A lysine on a helix of arsenate reductase from Actinomycetota marks the site bound in these models, with an exposed leucine and a glutamate following it in the chain. The binder is an antibody Fv. All structures and binding effects described here are predicted by computation, and none is measured.

Target sequence: MDYVAVNYRKEPPDEATLRDILGKLEDEPTALVRRDALFKKLELTDADVSTVDQIVETILANKMIMQRPVVVVGDTAIIGRPKERIRELLGG

Starting design: VH: QVQLVQSGAEVKKPGASVKVSCKAFGYTFTSHVMHWVRQAPGQGLEWVGWIWVGLNKTNYAQKFQGRVTMTRDTSISTAYMELSRLRSDDTAVYYCARLDLSDDIEDVEDYWGQGTMVTVSS VL: DIQMTQSPSSVSASVGDRVTIACRASQSVSSELNWYQQRPGKAPQLLIYAASNLQSGVPSRFSGSGSGTDFTLTINSLQPEDFATYYCQQHKQIPITFGGGTKLEIK

Predicted complex (target, then binder):
């Protein structure tokens, strides 16, 4: 079973990696952007992060806003929240 | 090397407008936020606002709302700040800055332009 | 808005002295507080981020401490190049705000 877990805190993904993740993501692309206190701090709205280009530019401008963890297996990527999603992907 | 190069000093009369430019070098311009900070002579630093260059989204400090406009031209990697209805207390050095406000990395990146003196003579 | 109050506004000190600068926020900024050094005629330079982390290339004689509302910058064994103005800056929320500055002068 081949997979890649993205550890963006130590090695933040570059633009090419982000676009590859977004092309494989089972979740809606915009789900890759966190919707917590940081989103409010940055004064972002859902309209600001609705397209792939916007999502990429937002995450590159503030790497902490990227949702974690992200698990990539072959042509599929998921946001591993809740943790049961990770087990389902690896078991499936 | 990241470098921010600003337009030259300006002298204006009260009531006029000024537009300061900030040309970015050495990084992907659209993937960062550009801040504008001013400093009146002998005084402290005051945040004017920011522009998310890629999103073309701005936020301004309340005291400048209605008088400041921040824009950019991505084809020439240049950010602009325009301040209208100038008063003598707008006399200051105006800085553009690429500030990394995320505290999650080992080295935070912090780049400032050289500053642009704007003098509003009474 | 979060107001940042710095004290003292100026300090007169000698080379080799230990200097402490205080910064107080009007409400909690957690650890989202930076310290900047500004030499005359120059743009500010980041010294300390996240209240206590030294920026790359900053000498170990600088240290920062605190969280919440009360923060301290300490310079041990003051050097000639340390005579400058120092600012704290919160980024917990916009508008981003700075302290009024502390000018460190040669005695």
């Amino acid at each position: 079973m081949d997979y890649v877990a993205v550890n963006y805190r130590k090695e933040p993904p570059d633009e090419a990696t982000l676009r590859d993740i977004l092309g494989k993501l089972e979740d809606e692309p915009t789900a890759l952007v966190r919707r917590d206190a940081l989103f409010k701090k940055l004064e972002l709205t859902d309209a600001d992060v609705s397209t792939v280009d916007q999502i990429v530019e937002t995450i590159l401008a503030n790497k902490m806003i990227m949702q974690r963890p992200v698990v990539v297996v072959g042509d599929t990527a998921i946001i591993g929240r809740p943790k049961e999603r990770i087990r389902e992907l690896l078991g499936g | 090397q990241v470098q921010l190069v600003q337009s030259g000093a300006e002298v204006k009369k009260p009531g006029a407008s000024v537009k300061v430019s900030c040309k970015a070098f050495g990084y992907t311009f659209t993937s960062h936020v550009m801040h504008w900070v001013r400093q009146a002579p002998g005084q402290g630093l005051e945040w004017v606002g920011w522009i998310w260059v890629g999103l073309n989204k701005t936020n301004y400090a309340q005291k400048f709302q209605g008088r400041v406009t921040m824009t950019r031209d991505t084809s020439i990697s240049t950010a602009y700040m325009e301040l209208s209805r100038l008063r003598s207390d707008d006399t200051a050095v105006y800085y553009c800055a690429r500030l990394d406000l995320s505290d999650d990395i080992e080295d935070v990146e912090d780049y400032w332009g050289q500053g642009t003196m704007v003098t509003v003579s009474s | 808005d979060i107001q940042m109050t710095q004290s003292p506004s100026s300090v007169s000190a000698s080379v080799g002295d230990r200097v402490t600068i205080a910064c107080r926020a009007s409400q909690s900024v957690s650890s989202e507080l930076n310290w900047y050094q500004q030499r005359p005629g120059k743009a500010p330079q980041l010294l300390i981020y996240a209240a206590s982390n030294l920026q790359s290339g900053v000498p170990s004689r600088f240290s920062g401490s605190g969280s919440g509302t009360d923060f301290t910058l300490t310079i041990n064994s003051l050097q000639p190049e340390d005579f400058a103005t120092y600012y704290c800056q919160q980024h917990k929320q916009i508008p981003i705000t700075f302290g009024g500055g502390t000018k460190l002068e040669i005695k």

Binder residues carry the prefix H: (heavy chain) or L: (light chain), while target residues have none. Numbering is sequential along each chain.

At the start, that lysine, Lys41, forms a salt bridge with L:Glu32 and hydrogen bonds with L:His91. H:Trp50 and H:Trp52 cover Leu42, and H:Lys57 reaches the loop carrying Glu43. Each step mutates the working design, the best so far, and is compared with it.

## Step 1: L:Ile94

What does L:I94L do, given that this CDR-L3 isoleucine rests against Glu43?

The predicted effect is negative, so the isoleucine stays. The variant cannot be placed reliably, but since the two side chains are isomers, shape probably matters here.

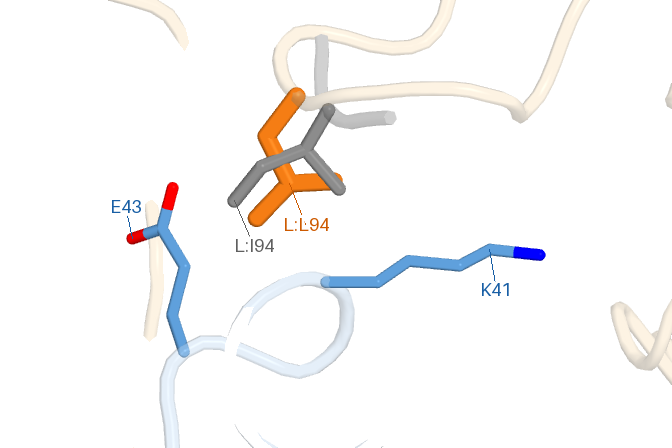
L:I94L near Lys41 and Glu43, with the old side chain gray, the new one orange and target residues blue. The close-ups each come from a single predicted structure, whose polar contacts are dashed; the discussion ignores those that don't recur across predictions.

## Step 2: H:Lys57 and L:Lys92

H:Lys57 hydrogen-bonds to the Glu43 backbone, contacts Leu44 and pairs with Asp48, while L:Lys92 grazes Lys41. How does H:K57Y + L:K92D fare?

It is strongly disfavored by the calculation and is dropped. No dependable structure emerges. Losing positive charge beside an acidic loop may hurt, though either mutation could be responsible.

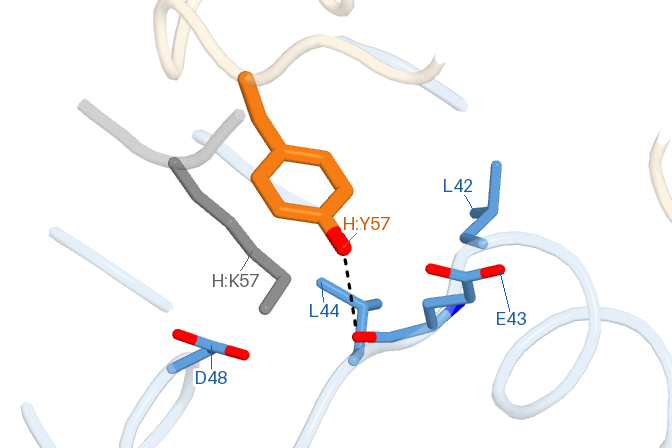
H:K57Y with Leu42, Glu43, Leu44 and Asp48.

## Step 3: H:Ser31 and H:Trp52

What about H:S31R + H:W52Y, where the serine meets Leu60 and the Ala61 backbone, and the tryptophan spans Leu42, Leu44, Thr58 and Ala61?

This pair is predicted to bind far worse and is set aside. Its placement is too uncertain to show why.

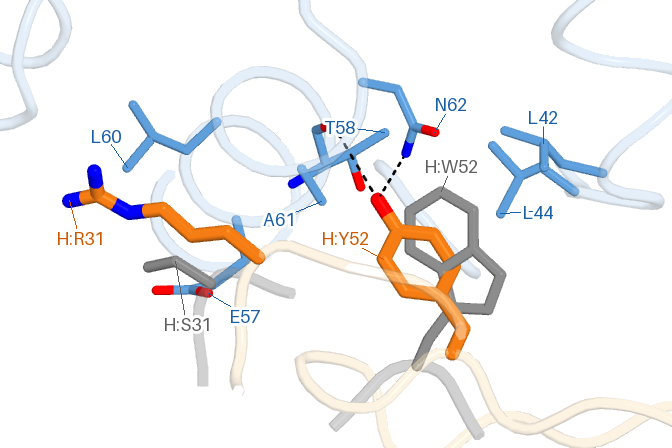
H:S31R + H:W52Y near Leu42, Leu44, Thr58, Leu60 and Ala61.

## Step 4: H:Asp104

In CDR-H3, H:Asp104 lies against Met64. What happens when H:D104G removes its side chain?

The mutation is predicted to improve binding and joins the working design. The glycine only brushes Arg9, while H:Ser102 gains a hydrogen bond to Asn62. An acid beside methionine, with no salt bridge to compensate, may be a liability in this pose.

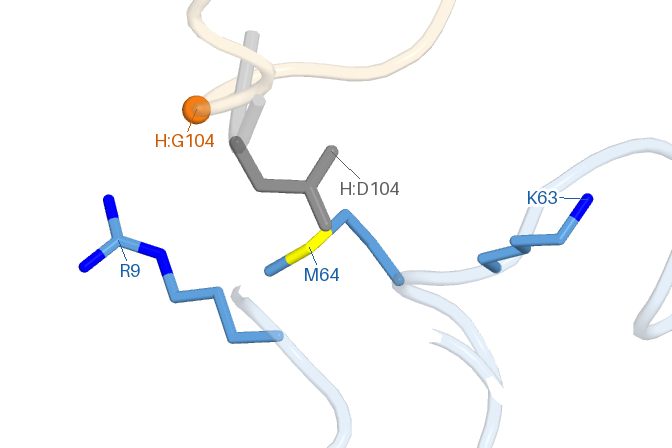
H:D104G with Arg9, Lys63 and Met64.

## Step 5: H:His32

How does H:H32Y affect a CDR-H1 position that lightly touches Ala61?

The predicted effect is strongly negative, and histidine is retained. The larger ring may crowd the loop, but there is no trustworthy model to confirm this.

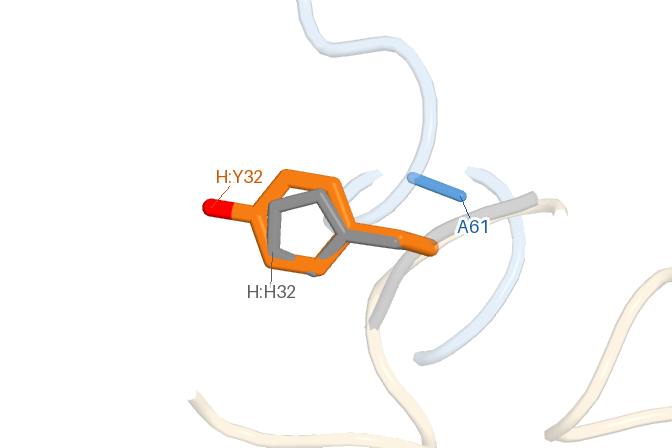
H:H32Y beside Ala61, with the variant laid onto the earlier design's pose.

## Step 6: H:Trp52 and H:Asp103

H:Trp52 covers Leu42, Leu44, Thr58 and Ala61, and H:Asp103 just reaches Met64. What follows from H:W52L + H:D103Q?

The pair is favored by the calculation, and both mutations are carried forward. The binder shifts, with H:Leu52 against Leu42 and Ala61 and H:Gln103 making no lasting contact. H:Ser31 and H:His32 gain hydrogen bonds to the backbones of Leu60 and Ala61, respectively. H:Leu55 moves from Gln54 to Glu57, and H:Lys57 loses Asp48. The smaller leucine may let CDR-H1 settle against the helix, although neither mutation is tested alone.

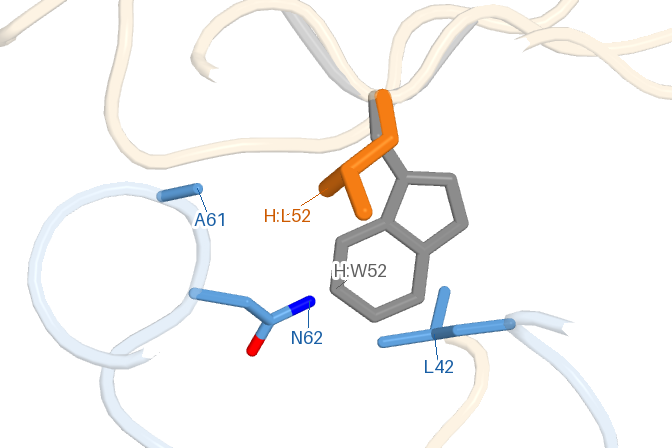
H:W52L near Leu42, Ala61 and Asn62, with the old binder laid onto the new pose.

## Step 7: H:Ser31 and H:Asn59

With H:Ser31 now hydrogen-bonded to the Leu60 backbone and H:Asn59 to Glu43, what does H:S31A + H:N59D do?

It is predicted to impair binding greatly and is discarded. The alanine only skims the surface around Leu60, and the aspartate sits close to the similarly charged Glu43. Lost hydrogen bonds and repulsion could both contribute.

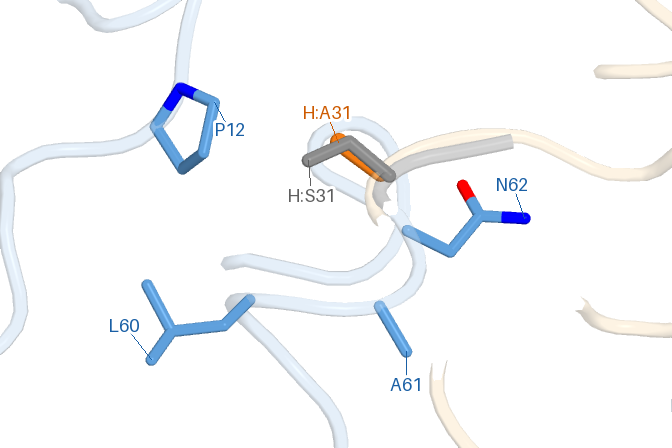
H:S31A with Pro12, Leu60, Ala61 and Asn62.

## Step 8: H:Lys57 and H:Leu101

H:Lys57 holds the Glu43 backbone and touches Leu44, while the backbone of H:Leu101 hydrogen-bonds to Lys41. How does H:K57Y + H:L101V compare?

It is predicted to bind far worse, so neither mutation stays. The pose is unresolved. H:K57Y, shared with step 2, is a suspect, but valine could also distort CDR-H3.

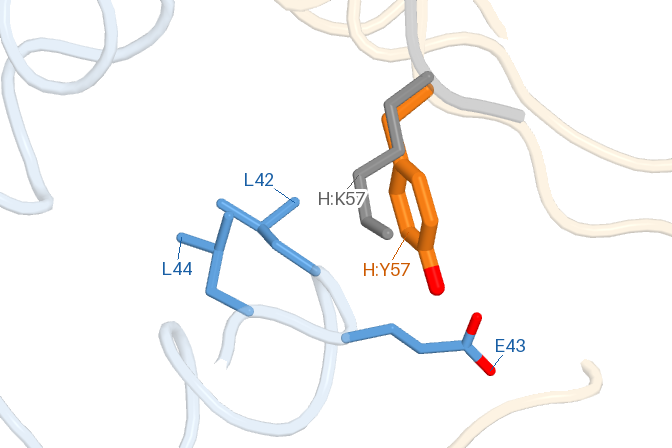
H:K57Y near Leu42, Glu43 and Leu44, laid onto the earlier design's pose.

## Step 9: H:Leu52 and H:Asn59

What if H:L52N + H:N59G replaces the leucine touching Leu42 and Ala61 and the asparagine bonded to Glu43?

The calculation strongly disfavors this pair, which is dropped, and finds no reliable arrangement. Losing a nonpolar contact and a hydrogen bond together plausibly loosens CDR-H2.

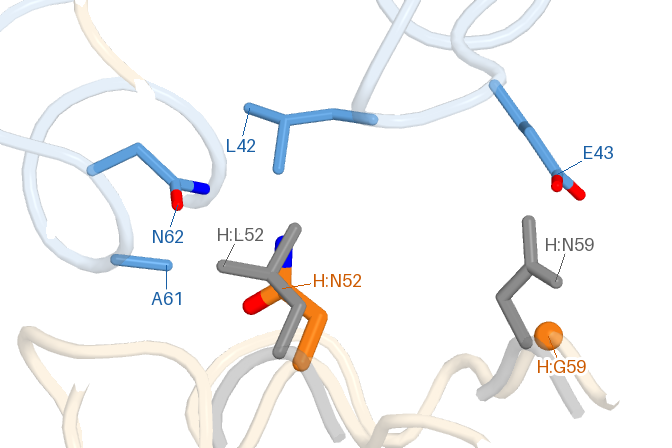
H:L52N + H:N59G with Leu42, Glu43, Ala61 and Asn62.

## Step 10: H:Trp50

H:Trp50 leans on Leu42, next to Lys41. What is the effect of H:W50E?

The predicted effect is strongly negative, and tryptophan remains. The new contacts are uncertain, but a carboxylate is probably poor cover for leucine, even with a lysine nearby.

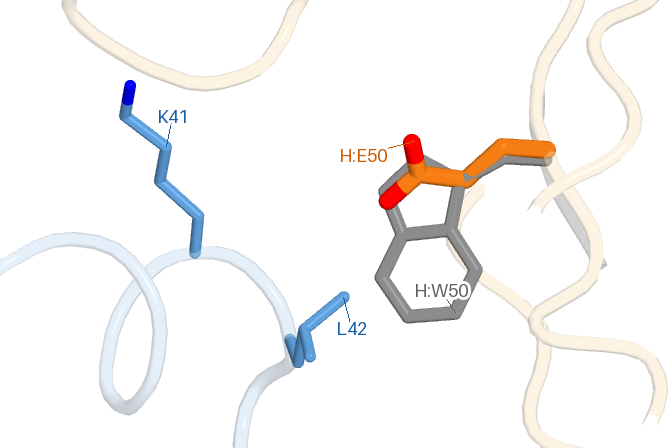
H:W50E near Lys41 and Leu42, laid onto the earlier design's pose.

## Step 11: H:Lys57

What does H:K57L do where lysine lies along Glu43 and Leu44 and bonds to the Glu43 backbone?

It is predicted to impair binding severely and is not kept. Leucine makes only faint contact with Leu44, and H:Leu55 loses Thr58. The likely problem is a shorter side chain with no hydrogen-bond donor.

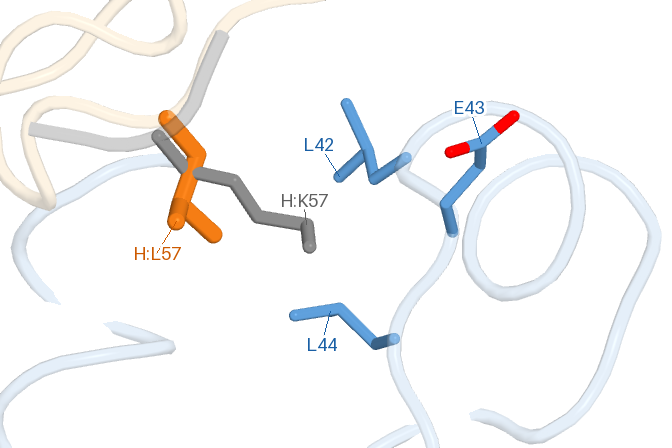
H:K57L with Leu42, Glu43 and Leu44.

## Step 12: H:Thr28 and H:Val33

H:Thr28 grazes Glu11, and H:Val33 brushes Leu42 and Asn62. How does H:T28S + H:V33W fare?

The variant is predicted to bind far worse and is set aside. The serine has no stable contact, while the tryptophan reaches Leu42 and Ala61 in a shifted pose. H:Lys57 regains Asp48, but the CDR-H1 hydrogen bonds to Leu60 and Ala61 disappear, and H:Leu52 loses Leu42. The added bulk seems to undo the fit from step 6.

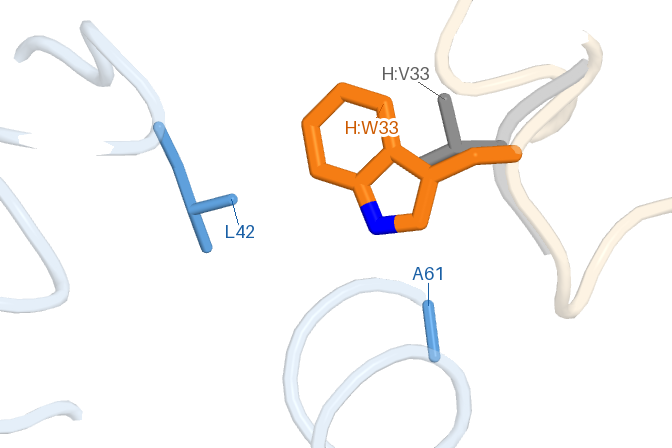
H:V33W near Leu42 and Ala61, with the old binder laid onto the new pose.

## Step 13: H:Lys57

What happens when H:K57A trims the lysine contacting Glu43 and Leu44 to a methyl group?

Alanine is strongly disfavored by the calculation, so lysine stays. No clear pose results, but a methyl presumably cannot reach the loop.

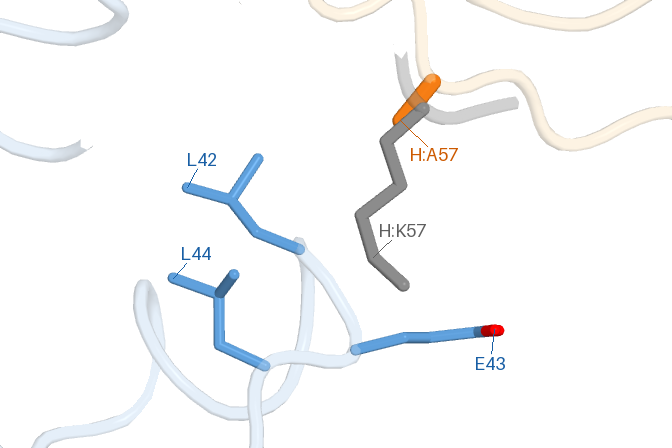
H:K57A with Leu42, Glu43 and Leu44.

## Step 14: H:Lys57

And H:K57D, which reverses the charge at the same contact with Glu43 and Leu44?

Its predicted effect is strongly negative, and it is discarded. Although the geometry is unsettled, aspartate cannot donate lysine's hydrogen bond and may be repelled by Glu43.

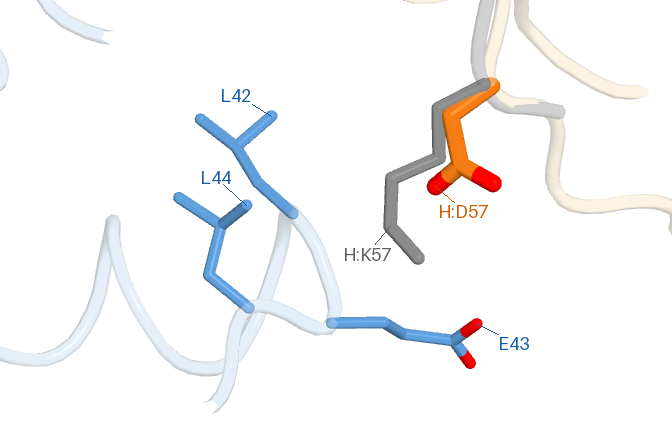
H:K57D near Leu42, Glu43 and Leu44, laid onto the earlier design's pose.

## Step 15: H:Leu101

H:Leu101 bonds to Lys41 through its backbone. What does H:L101P change?

It is predicted to impair binding greatly, and leucine is retained. Proline makes no persistent target contact, although L:His91 gains a hydrogen bond to Lys41. The ring probably restricts the backbone shape that the original bond requires.

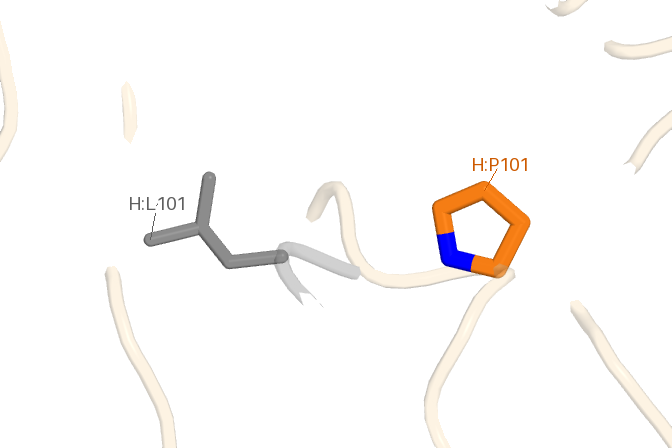
H:L101P, with the old binder laid onto the new pose and no target residue close enough to draw.

## Step 16: H:Val33 and H:Leu55

H:Val33 lightly touches Leu42 and Asn62, while H:Leu55 lies across Glu57, Thr58 and Ala61. How does H:V33I + H:L55I compare?

The pair is predicted to bind worse and is dropped. H:Ile33 keeps the same light contacts, but H:Ile55 retains only Glu57, and H:Leu101 loses its bond to Lys41. Branching nearer the backbone may fit the helix less well, though the mutations are not separated.

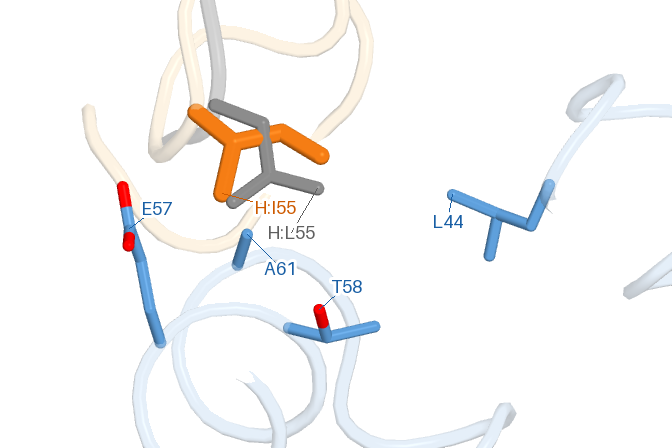
H:L55I with Leu44, Glu57, Thr58 and Ala61.

## Step 17: H:Asp100 and H:Gly104

Neither H:Asp100 nor H:Gly104 now has a consistent target contact. What comes of H:D100N + H:G104D?

The predicted effect is positive, and this becomes the working design. H:Asn100 still has no steady partner on the target, but H:Asp104 touches Met64 and forms salt bridges with Arg34 and Arg68. Those bridges are absent from the starting design, which could explain why step 4 favors removing the same aspartate. The shifted pose or the neutralized H:100 may make them possible, so neither mutation earns sole credit.

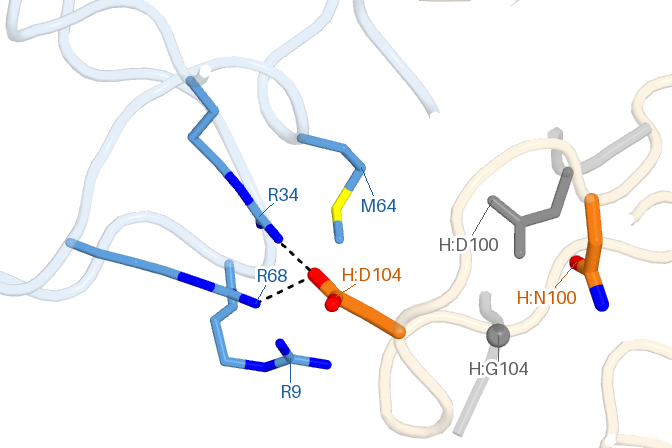
H:D100N + H:G104D with Arg9, Arg34, Met64 and Arg68.

## The resulting design

The best design overall comes from step 17 and is predicted to bind far better than the start, with a confidently modelled interface. Its net mutations are H:W52L + H:D100N + H:D103Q, since H:104 is back to aspartate.

Final design: VH: QVQLVQSGAEVKKPGASVKVSCKAFGYTFTSHVMHWVRQAPGQGLEWVGWILVGLNKTNYAQKFQGRVTMTRDTSISTAYMELSRLRSDDTAVYYCARLNLSQDIEDVEDYWGQGTMVTVSS VL: DIQMTQSPSSVSASVGDRVTIACRASQSVSSELNWYQQRPGKAPQLLIYAASNLQSGVPSRFSGSGSGTDFTLTINSLQPEDFATYYCQQHKQIPITFGGGTKLEIK

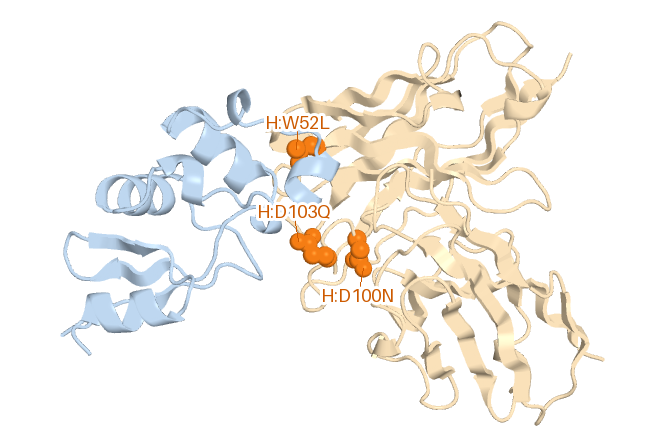
The final complex, with the target pale blue, the binder pale orange and side chains that differ from the start as orange spheres.

## What does this target want from a binder?

The predictions favor well-fitted nonpolar side chains at the center: H:Trp50 on Leu42, H:Leu52 against Leu42 and Ala61, and H:Leu55 along the helix. A small H:Val33 appears to leave room for H:Ser31 and H:His32 to bond with the target's backbone.

Around this patch they favor specific polar partners. Glu43 takes hydrogen bonds from H:Asn59 and from H:Lys57, where every replacement tried is strongly disfavored. Lys41 is held by the acidic L:Glu32, the backbones of L:His91 and H:Leu101, and the side chain of L:Ile94. In CDR-H3, acids seem useful where they meet arginines, as H:Asp104 does with Arg34 and Arg68 and H:Glu106 with Arg9, while neutral H:Gln103 bonds to Asp36.

The calculations argue against extra bulk in CDR-H1, polar groups over Leu42, acids beside Glu43 and proline at H:101. Even exchanging leucine and isoleucine can carry a predicted cost.